Interviewer: What is the target, and what is being designed against it?

Designer: The target is an anti-sigma factor antagonist from Streptomyces, and the sequence shown may be only one domain of it. The binder is a nanobody, a single antibody domain that grips mostly through three loops, CDR1, CDR2 and CDR3.

Interviewer: Here are the starting sequences.
Target: MLQSGQQDCAFGAFGAIDITSSLEDGIPAPRLRIVGDCVVVELTGEIDILTFHQLSPILNSVAAGPYRVVVVDLTGTTFFDCSGLRLLERAAERAREHDGRVTVVCRHRLTLRLISLAGLTGLLAPAWTVGEAVRRDRQLPG
Starting nanobody: QVQLVETGGGLVQPGGSLRLSCTASGFTIKYFNMTWYRQAPGKQRELVAVISTDGSSTNYTDSVRGRFTISRDNTKNMVYLQMNSLKPEDTAVYYCNVYNSNSWGQGTQVTVSS

Co-folded model of the target and the binder:
């Protein structure tokens, strides 16, 4: 490797995105990263009405952005209720307005059941892993 | 709709300076790393500079390091490229973009000629 002529690895570091938080103390900011042509939004902790107010502007802004697919990764969440569903539904609606979509990564049985009972399985297309969600994006329409 | 509008290009003498601006509309840039690219006639588009969401990290291609400075103003939804010590080799159309995105504006022409 030539020492002075190679910049590829330094630019690759910008695939990870640090949000300089506007969140209240004690509520973790979501982590964002670019995987292929998807943006992955990692949520952690409890997703309830309090966190909804702080997360919704972030997700809506990301959904309105230039990446066609937003992957919302719920694997690090410890609680998820109807506020969480509304959070995801609003982001998915915003993404559709910009010719994109939202997919969810989730392995929590109760959260998956909540999504199903709300009739949102088609809209949110839950996947078990980020890798599955990203591969699904590259599949041709049926 | 995501739109990026580049301005500030023009004709400048070698050794001169130019400041490019990029105005984003339809989305907020504050959650994204931003880039400048350039494309010279007959060449592929090349990455010139990148800046992190809060401006704390930047990087540049070797040919412009020390001469160009990328910056951003998230409150105005704008990205800038300060270009100093310009050379004829810097002649190109300059584009801003979101990191690793395919949403391109029209670009702004920079011509360095005596």
């Amino acid at each position: 490797m030539l020492q002075s002529g190679q910049q590829d690895c330094a630019f690759g570091a910008f695939g990870a995105i640090d949000i300089t938080s506007s969140l209240e103390d004690g509520i973790p900011a979501p982590r964002l990263r670019i995987v292929g042509d998807c943006v992955v939004v990692e949520l952690t902790g409890e997703i309830d009405i309090l966190t909804f107010h702080q997360l919704s502007p972030i997700l809506n802004s990301v959904a309105a952005g230039p990446y066609r697919v937003v992957v919302v990764d719920l694997t690090g969440t410890t609680f998820f209720d109807c506020s969480g569903l509304r959070l995801l539904e609003r982001a998915a609606e915003r993404a559709r307005e910009h010719d994109g979509r939202v997919t969810v990564v989730c392995r929590h049985r109760l959260t998956l059941r909540l999504i199903s009972l709300a009739g949102l399985t088609g809209l949110l297309a839950p996947a078990w892993t980020v890798g599955e969600a990203v591969r699904r994006d590259r599949q041709l329409p049926g | 709709q995501v739109q990026l509008v580049e301005t500030g290009g023009g004709l400048v003498q070698p050794g001169g300076s130019l400041r490019l601006s990029c105005t984003a509309s339809g989305f907020t840039i504050k959650y994204f790393n931003m880039t400048w690219y350039r494309q010279a006639p007959g060449k592929q588009r090349e990455l010139v500079a990148v800046i992190s969401t809060d401006g704390s990290s930047t990087n540049y291609t070797d040919s412009v390091r020390g001469r160009f400075t990328i910056s951003r103003d998230n409150t105005k939804n704008m990205v800038y490229l300060q270009m100093n010590s310009l050379k004829p080799e810097d002649t190109a159309v300059y584009y801003c973009n979101v990191y690793n995105s395919n949403s391109w504006g029209q670009g702004t022409q920079v011509t360095v000629s005596s």
Where does the nanobody sit?

Designer: On a largely greasy patch of the target. One side is a helical stretch with Phe11 and Phe14, next to strand residues Leu32 and Ile34. Another is the loop from Ala16 to Ile19, near Ile58 and Ser61. The far edge is the loop holding Gly65, Pro66 and Tyr67. Numbers simply count along each chain, so they are not standard antibody numbering. Nothing here has been measured: the structures and the binding outcomes are all computed predictions.

Interviewer: The first trial is S57T. In what direction, if any, would it move binding to the target?

Designer: The binder's Ser57, in CDR2, packs against the target's Phe14. The predicted direction is none; binding stays put, and so does the current lead. Thr57 rests on the same Phe14. The likely reason is that one extra methyl group changes little here.

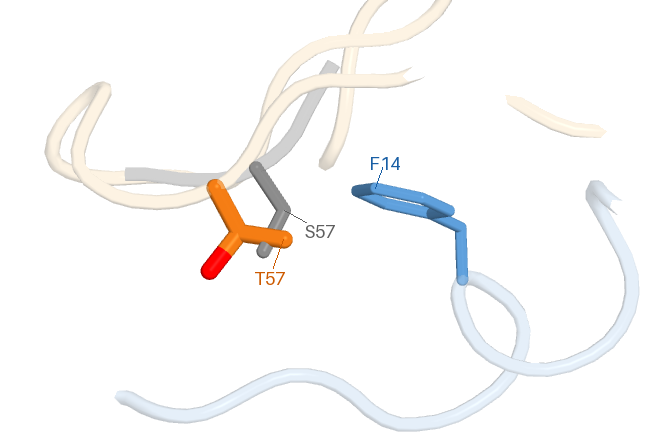
S57T in close-up, with the old side chain in gray, the new one in orange and the target's Phe14 in blue. In every panel, a dashed line is a polar contact in that particular model; a bond that most other predictions lack is treated as absent in the text.

Interviewer: The next trial pairs Y31F in CDR1 with N59Q in CDR2. Is this variant predicted to be an improvement on the current lead?

Designer: Tyr31 packs on the target's Ile19, Ile58 and Ser61, while Asn59 lies against Phe11 and Phe14. No, it is predicted to be a large step backward, and the lead is unchanged. The model cannot settle on a placement for the variant, so there are no contacts to explain the drop. Nor can this trial say which substitution is responsible.

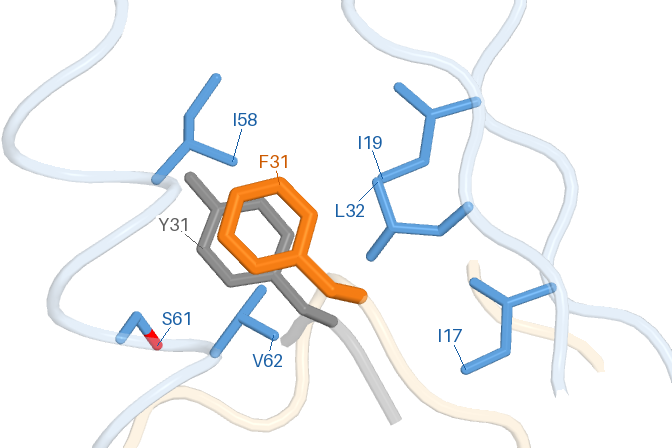
Y31F, with the target's Ile17, Ile19, Leu32, Ile58, Ser61 and Val62.

Interviewer: S57T returns, now together with N100A in CDR3. How would you describe the impact on binding?

Designer: Ser57 still touches Phe14. Asn100 packs on the target's Ile34, and its side chain hydrogen-bonds to the backbone of Gly36. The impact is positive, most likely, so both substitutions are carried forward. Thr57 keeps its contact, while Ala100 only grazes Ile34 and Tyr67. S57T alone looked neutral, which points towards N100A, though no trial tests that one by itself. Perhaps a small nonpolar side chain suits the ground beside Ile34 better than a polar amide, even at the cost of a hydrogen bond.

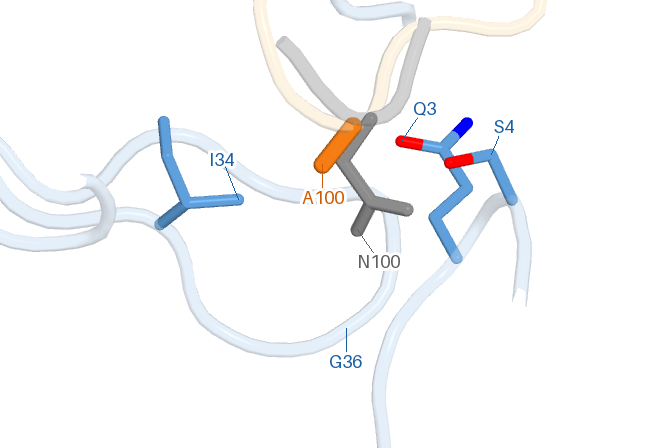
N100A, with the target's Gln3, Ser4, Ile34 and Gly36.

Interviewer: Now Y99R, also in CDR3. Does it weaken binding?

Designer: Tyr99 packs on the target's Phe11, Phe14 and Gly15. Its side chain hydrogen-bonds to the backbone of Phe11, and its own backbone bonds to Tyr67. Yes, it does, by a wide margin in the predictions, and the lead stands. The variant gets no reliable pose. A plausible reason is that a charged arginine is a poor replacement for an aromatic ring between two phenylalanines.

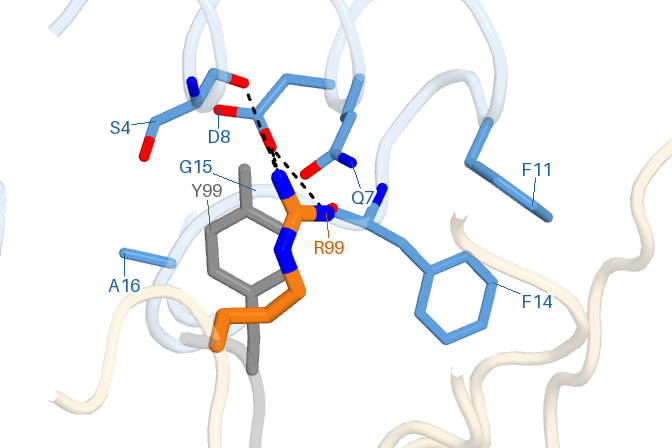
Y99R, with the target's Ser4, Gln7, Asp8, Phe11, Phe14, Gly15 and Ala16.

Interviewer: This trial combines T53P in CDR2 with A100N, which puts the original asparagine back. Which way would binding move, if at all?

Designer: Thr53 lightly brushes the target's Ile17 and Asp18, and Ala100 has its slight touch on Ile34 and Tyr67. Downward, and steeply, according to the predictions; the lead is kept. Yet contacts are gained: Pro53 and the binder's Asn33 both pack on Ile17, and Asn100 recovers Ile34 and the bond to Gly36's backbone. The contacts therefore don't explain the loss, and the two substitutions can't be separated.

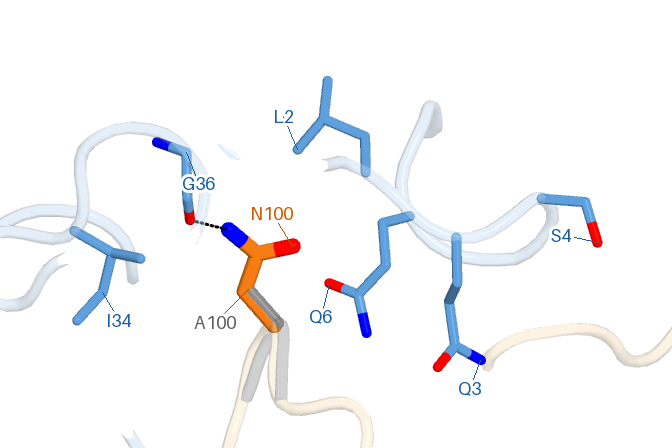
A100N, with the target's Leu2, Gln3, Ser4, Gln6, Ile34 and Gly36.

Interviewer: Next is V98A, in CDR3. Is it predicted to beat the current lead?

Designer: Val98 packs on the target's Pro66 and Tyr67. Yes, an improvement is predicted, and V98A joins the lead. Ala98 still meets both residues. Around it, Phe32 now reaches Val62, Tyr99 reaches Ile34, and Ser101 trades packing on Pro66 for a side-chain hydrogen bond to that residue's backbone. A smaller side chain may give the neighbors room to settle.

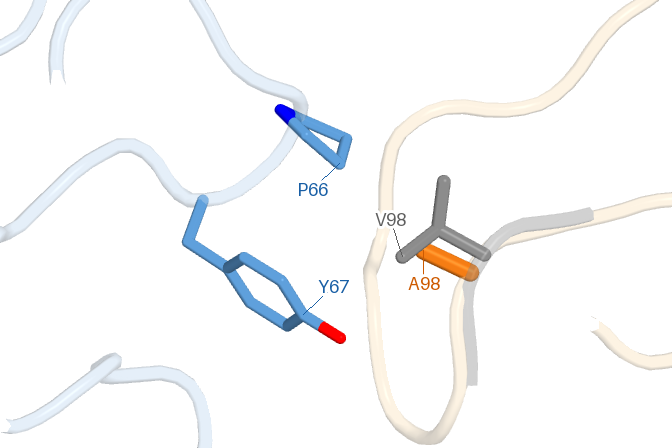
V98A, with the target's Pro66 and Tyr67.

Interviewer: Then F27M in CDR1 with V50Y in CDR2. What impact would you expect?

Designer: Phe27 packs on the target's Gly65 and Pro66, and Val50 on Phe11 and Phe14. Negative, most likely, and large; neither substitution is kept. No dependable placement emerges. Tyrosine is much bulkier than valine and may not fit where Val50 sits, but F27M could equally share the blame.

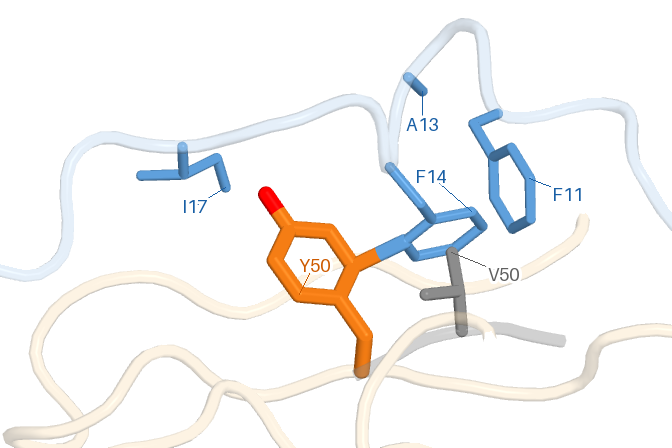
V50Y, with the target's Phe11, Ala13, Phe14 and Ile17.

Interviewer: This trial has N33P in CDR1 and Y99Q in CDR3. Does the pair weaken binding?

Designer: Asn33 packs on the target's Phe14, and its side chain hydrogen-bonds to that residue's backbone. Tyr99 makes the contacts described earlier, plus Ile34. Yes, the predicted loss is large, and the lead remains. Pro33 shifts to Ile17. Gln99 keeps Ile34 and the backbone bond to Tyr67, and its side chain bonds to Phe14's backbone, but its packing on Phe11, Phe14 and Gly15 is gone. Ser103 also loses a side-chain bond to Pro66's backbone, while Thr61 gains Phe11 and Ser101 gains packing on Pro66. Losing the aromatic ring is a likely contributor, though N33P is not ruled out.

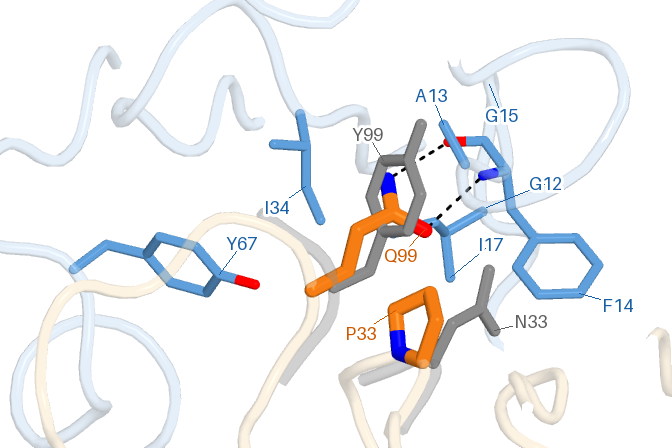
Y99Q and N33P, with the target's Gly12, Ala13, Phe14, Gly15, Ile17, Ile34 and Tyr67.

Interviewer: Another CDR1 trial: T28K with N33L. In what direction would that take binding?

Designer: Thr28 has only a faint contact with the target's Ser61, and Asn33 does the same work on Phe14 as before. Downward, by a large predicted margin, so the lead holds. Lys28 finds no lasting partner. Leu33 packs on Leu32, Ile34 and Val39, in a model where the whole nanobody sits differently. Leucine cannot replace asparagine's hydrogen bond, which may matter, but the two substitutions are not separated.

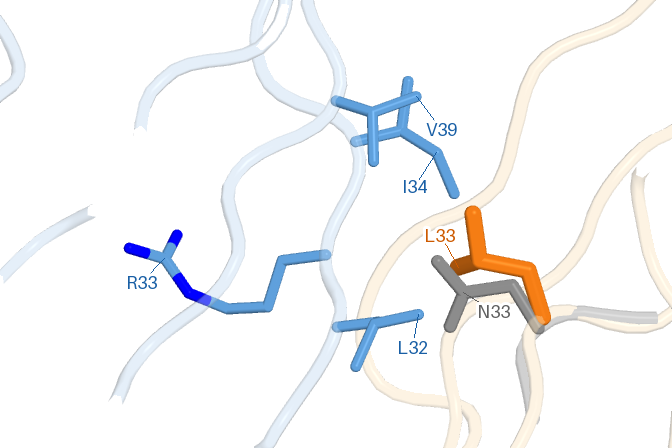
N33L, with the old binder laid onto the new pose and the target's Leu32, Arg33, Ile34 and Val39.

Interviewer: What about N59L in CDR2 with S101R in CDR3? Is that variant predicted to be an improvement?

Designer: Asn59 packs on the target's Phe11 and Phe14, and its side chain hydrogen-bonds to Ala10's backbone. Ser101 packs on Tyr67 and bonds through its side chain to Pro66's backbone. No, a big step backward is predicted, and the lead is untouched. The model offers no trustworthy pose. Leucine gives up a polar group and arginine adds bulk and charge; either could hurt, and this trial can't say which does.

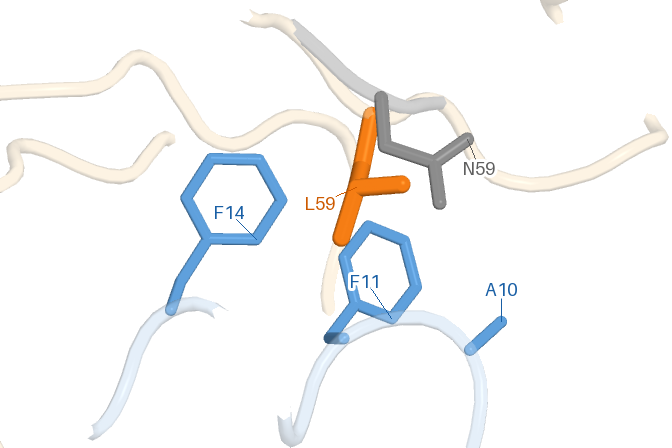
N59L, with the variant laid onto the earlier design's pose and the target's Ala10, Phe11 and Phe14.

Interviewer: Back to position 31, with Y31L alone. How would you describe its impact?

Designer: In the current lead, Tyr31 still packs on the target's Ile19, Ile58 and Ser61. Negligible, most likely, so the lead keeps its tyrosine. Leu31 holds only Ile19, and the binder's Phe32 loses Val62. Those losses would suggest a penalty that isn't predicted; perhaps a sizeable greasy side chain is enough here.

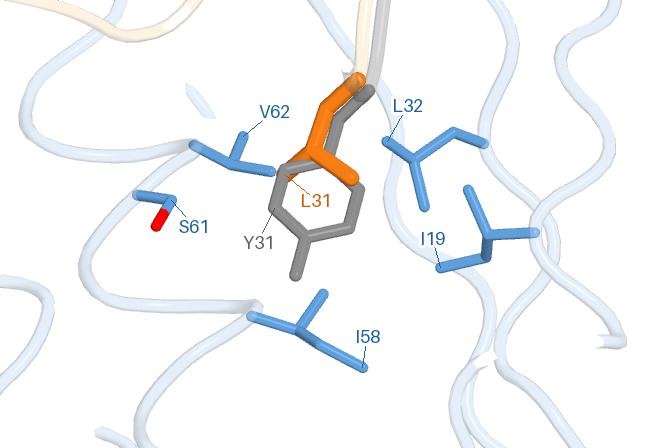
Y31L, with the target's Ile19, Leu32, Ile58, Ser61 and Val62.

Interviewer: And Y31G, again alone? Does it weaken binding?

Designer: It replaces the same tyrosine, with the same three contacts. Yes, and the predicted drop is large; the lead stays. The variant has no well-defined pose. Glycine has no side chain to cover the target's greasy surface, and it may also loosen the loop.

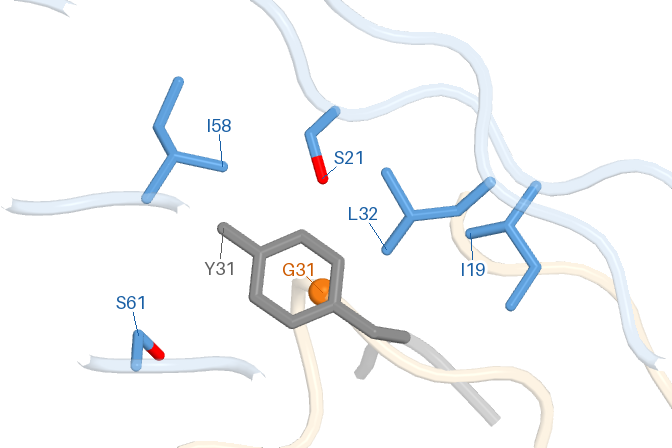
Y31G, with the target's Ile19, Ser21, Leu32, Ile58 and Ser61.

Interviewer: Now T53V in CDR2 with S103R in CDR3. Would binding move, and which way?

Designer: Thr53 only skims the target's Ile17 and Asp18. Ser103's side chain hydrogen-bonds to Pro66's backbone. Upward, the predictions say, and both substitutions enter the lead. Val53 still has light contacts, now including Ser22. Arg103 packs on Pro66, and its side chain bonds to the backbones of Pro66 and His98. Elsewhere, Lys30's backbone bonds to Ser22, and Tyr31 adds Ser22 and Leu23. Arginine's longer reach may help, but T53V is never tested without it.

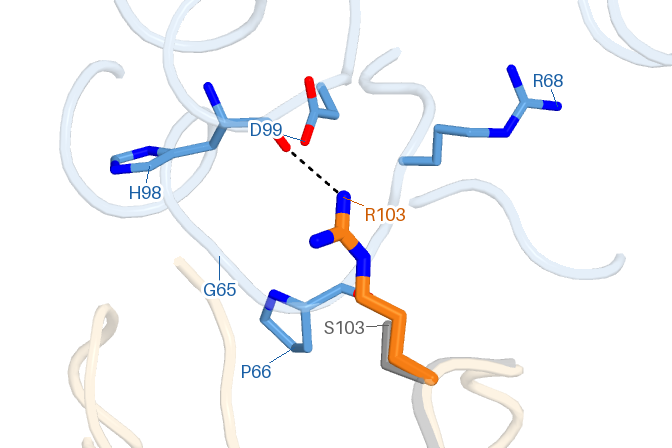
S103R, with the target's Gly65, Pro66, Arg68, His98 and Asp99.

Interviewer: N59Q comes back, this time beside G26P in CDR1. Is the pair predicted to improve on the current lead?

Designer: Gly26 barely reaches the target's Ala64 and His98, and Asn59 packs on Phe11 and Phe14. No, roughly equal, so the lead doesn't change. Pro26 packs on His98, and Gln59 keeps both phenylalanines. Val2 swaps Pro66 for His98, Ser101 gains Pro66 and Asn102 gains Asp37, while Phe32 loses Gly65 and Asp54 loses Ser21. Gains and losses may simply offset. This also makes N59Q a less obvious culprit in its earlier trial, although the lead has changed since.

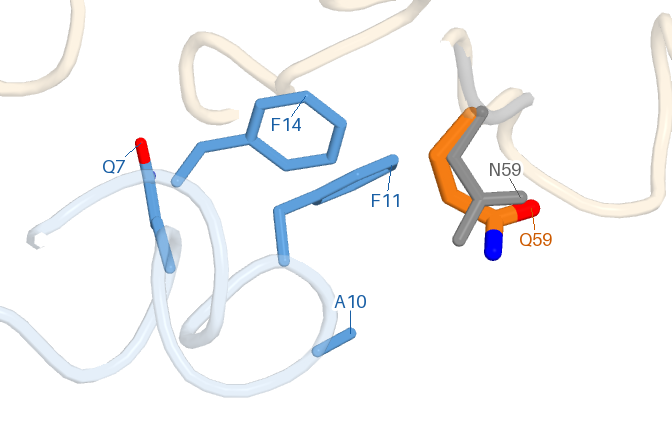
N59Q, with the target's Gln7, Ala10, Phe11 and Phe14.

Interviewer: Next, G26E with F32S, both in CDR1. What is the likely impact?

Designer: Gly26 has those same light touches, and Phe32 packs on the target's Gly65, Pro66 and Tyr67. Negative, most likely, and the lead stands. Glu26 changes little in contact terms, but Ser32 merely grazes Pro66 and Tyr67. Val2 loses Pro66, and Ser22 loses both Lys30's backbone bond and Tyr31's packing. Tyr31 does gain Val62, and Arg103's side chain gains a bond to Asp99's backbone. Swapping a large aromatic for a small polar residue is the likelier cause, though the pair isn't split.

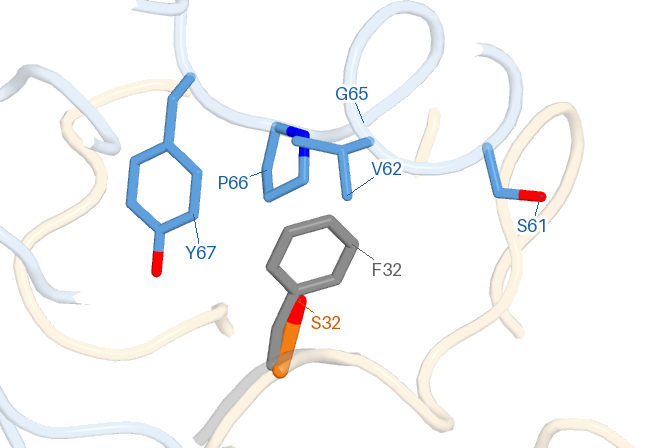
F32S, with the target's Ser61, Val62, Gly65, Pro66 and Tyr67.

Interviewer: A small one: S101T in CDR3. Does it weaken binding?

Designer: Ser101 packs on the target's Tyr67, and its side chain hydrogen-bonds to Pro66's backbone. Yes, it is predicted to, so serine stays. Thr101 packs on Pro66 and Tyr67 but loses that bond, and Arg103 loses both its bond to Pro66 and its packing there. The extra methyl may be just enough bulk to disturb a close fit.

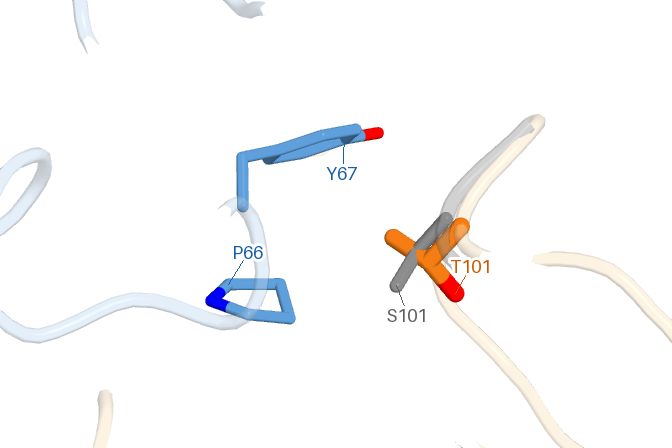
S101T, with the target's Pro66 and Tyr67.

Interviewer: Then N33I in CDR1 with A100G in CDR3. In what direction does binding go?

Designer: Asn33 packs on the target's Phe14, with side-chain hydrogen bonds to the backbones of Phe14 and Ala16. Ala100 has slight contacts with Ile34, Gly36, Asp37 and Tyr67. Downward, with a large predicted loss; the lead is retained. The variant's pose is too uncertain to read. Isoleucine cannot make asparagine's hydrogen bonds, which may be part of it, but A100G is a possible cause too.

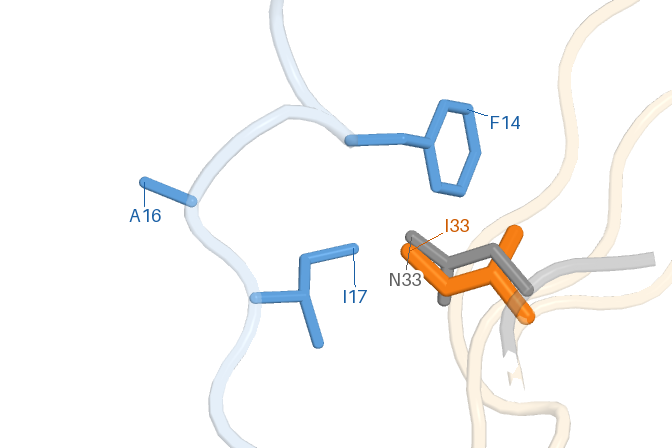
N33I, with the target's Phe14, Ala16 and Ile17.

Interviewer: And Y31M in CDR1 with N102H in CDR3? Is it predicted to surpass the current lead?

Designer: Tyr31 now packs on the target's Ile19, Ser22, Leu23, Ile58 and Ser61, and Asn102 hydrogen-bonds to Asp37. No, a step backward is predicted, and the lead survives. His102 keeps the bond and also packs on Asp37, but Met31 retains only Ile58, and Lys30's backbone bond to Ser22 disappears. The thinner contact around position 31 may explain the loss, though the pair isn't separated.

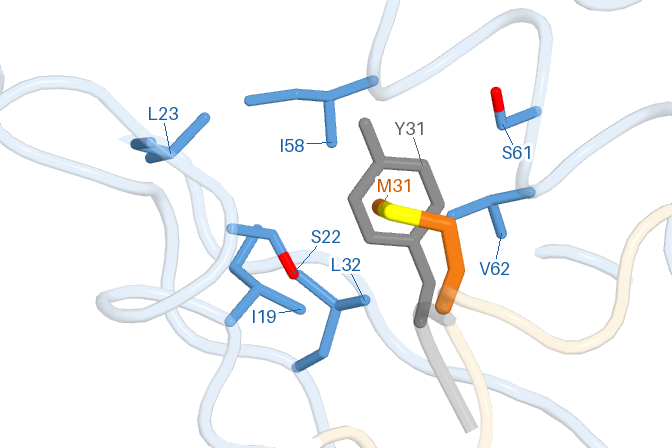
Y31M, with the target's Ile19, Ser22, Leu23, Leu32, Ile58, Ser61 and Val62.

Interviewer: Which design comes out on top overall?

Designer: The lead that came out of T53V with S103R. It carries T53V, S57T, V98A, N100A and S103R, and is predicted to bind far better than the starting nanobody.
Final nanobody: QVQLVETGGGLVQPGGSLRLSCTASGFTIKYFNMTWYRQAPGKQRELVAVISVDGSTTNYTDSVRGRFTISRDNTKNMVYLQMNSLKPEDTAVYYCNAYASNRWGQGTQVTVSS

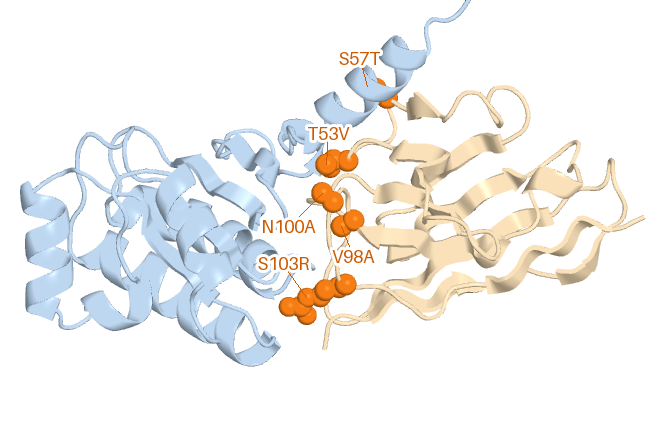
The whole final complex, with the target in pale blue, the binder in pale orange and the side chains that differ from the start as orange spheres.

Interviewer: So what does this target want from a binder?

Designer: The predictions favor a big aromatic with a polar tip at position 99, set against Phe11 and Phe14; arginine alone there is heavily penalized. Position 31 needs a substantial side chain: leucine is tolerated, glycine is not. Position 101 prefers serine to even slightly larger threonine.

Other lessons are less certain, because the substitutions came in pairs. Asparagine looks valuable at 33, where proline, leucine and isoleucine all accompany large losses. Phenylalanine seems right at 32, and position 59 seems to want a polar amide, since glutamine is tolerated in one of its two trials. Alanine looks good at 100 and, from a clean single test, at 98. Arginine at 103 probably helps along the Pro66 and His98 edge.

What to avoid is charge in the phenylalanine pocket, extra bulk in tight spots, and counting contacts as if more were always better: N100A gives up a hydrogen bond in a variant predicted to improve.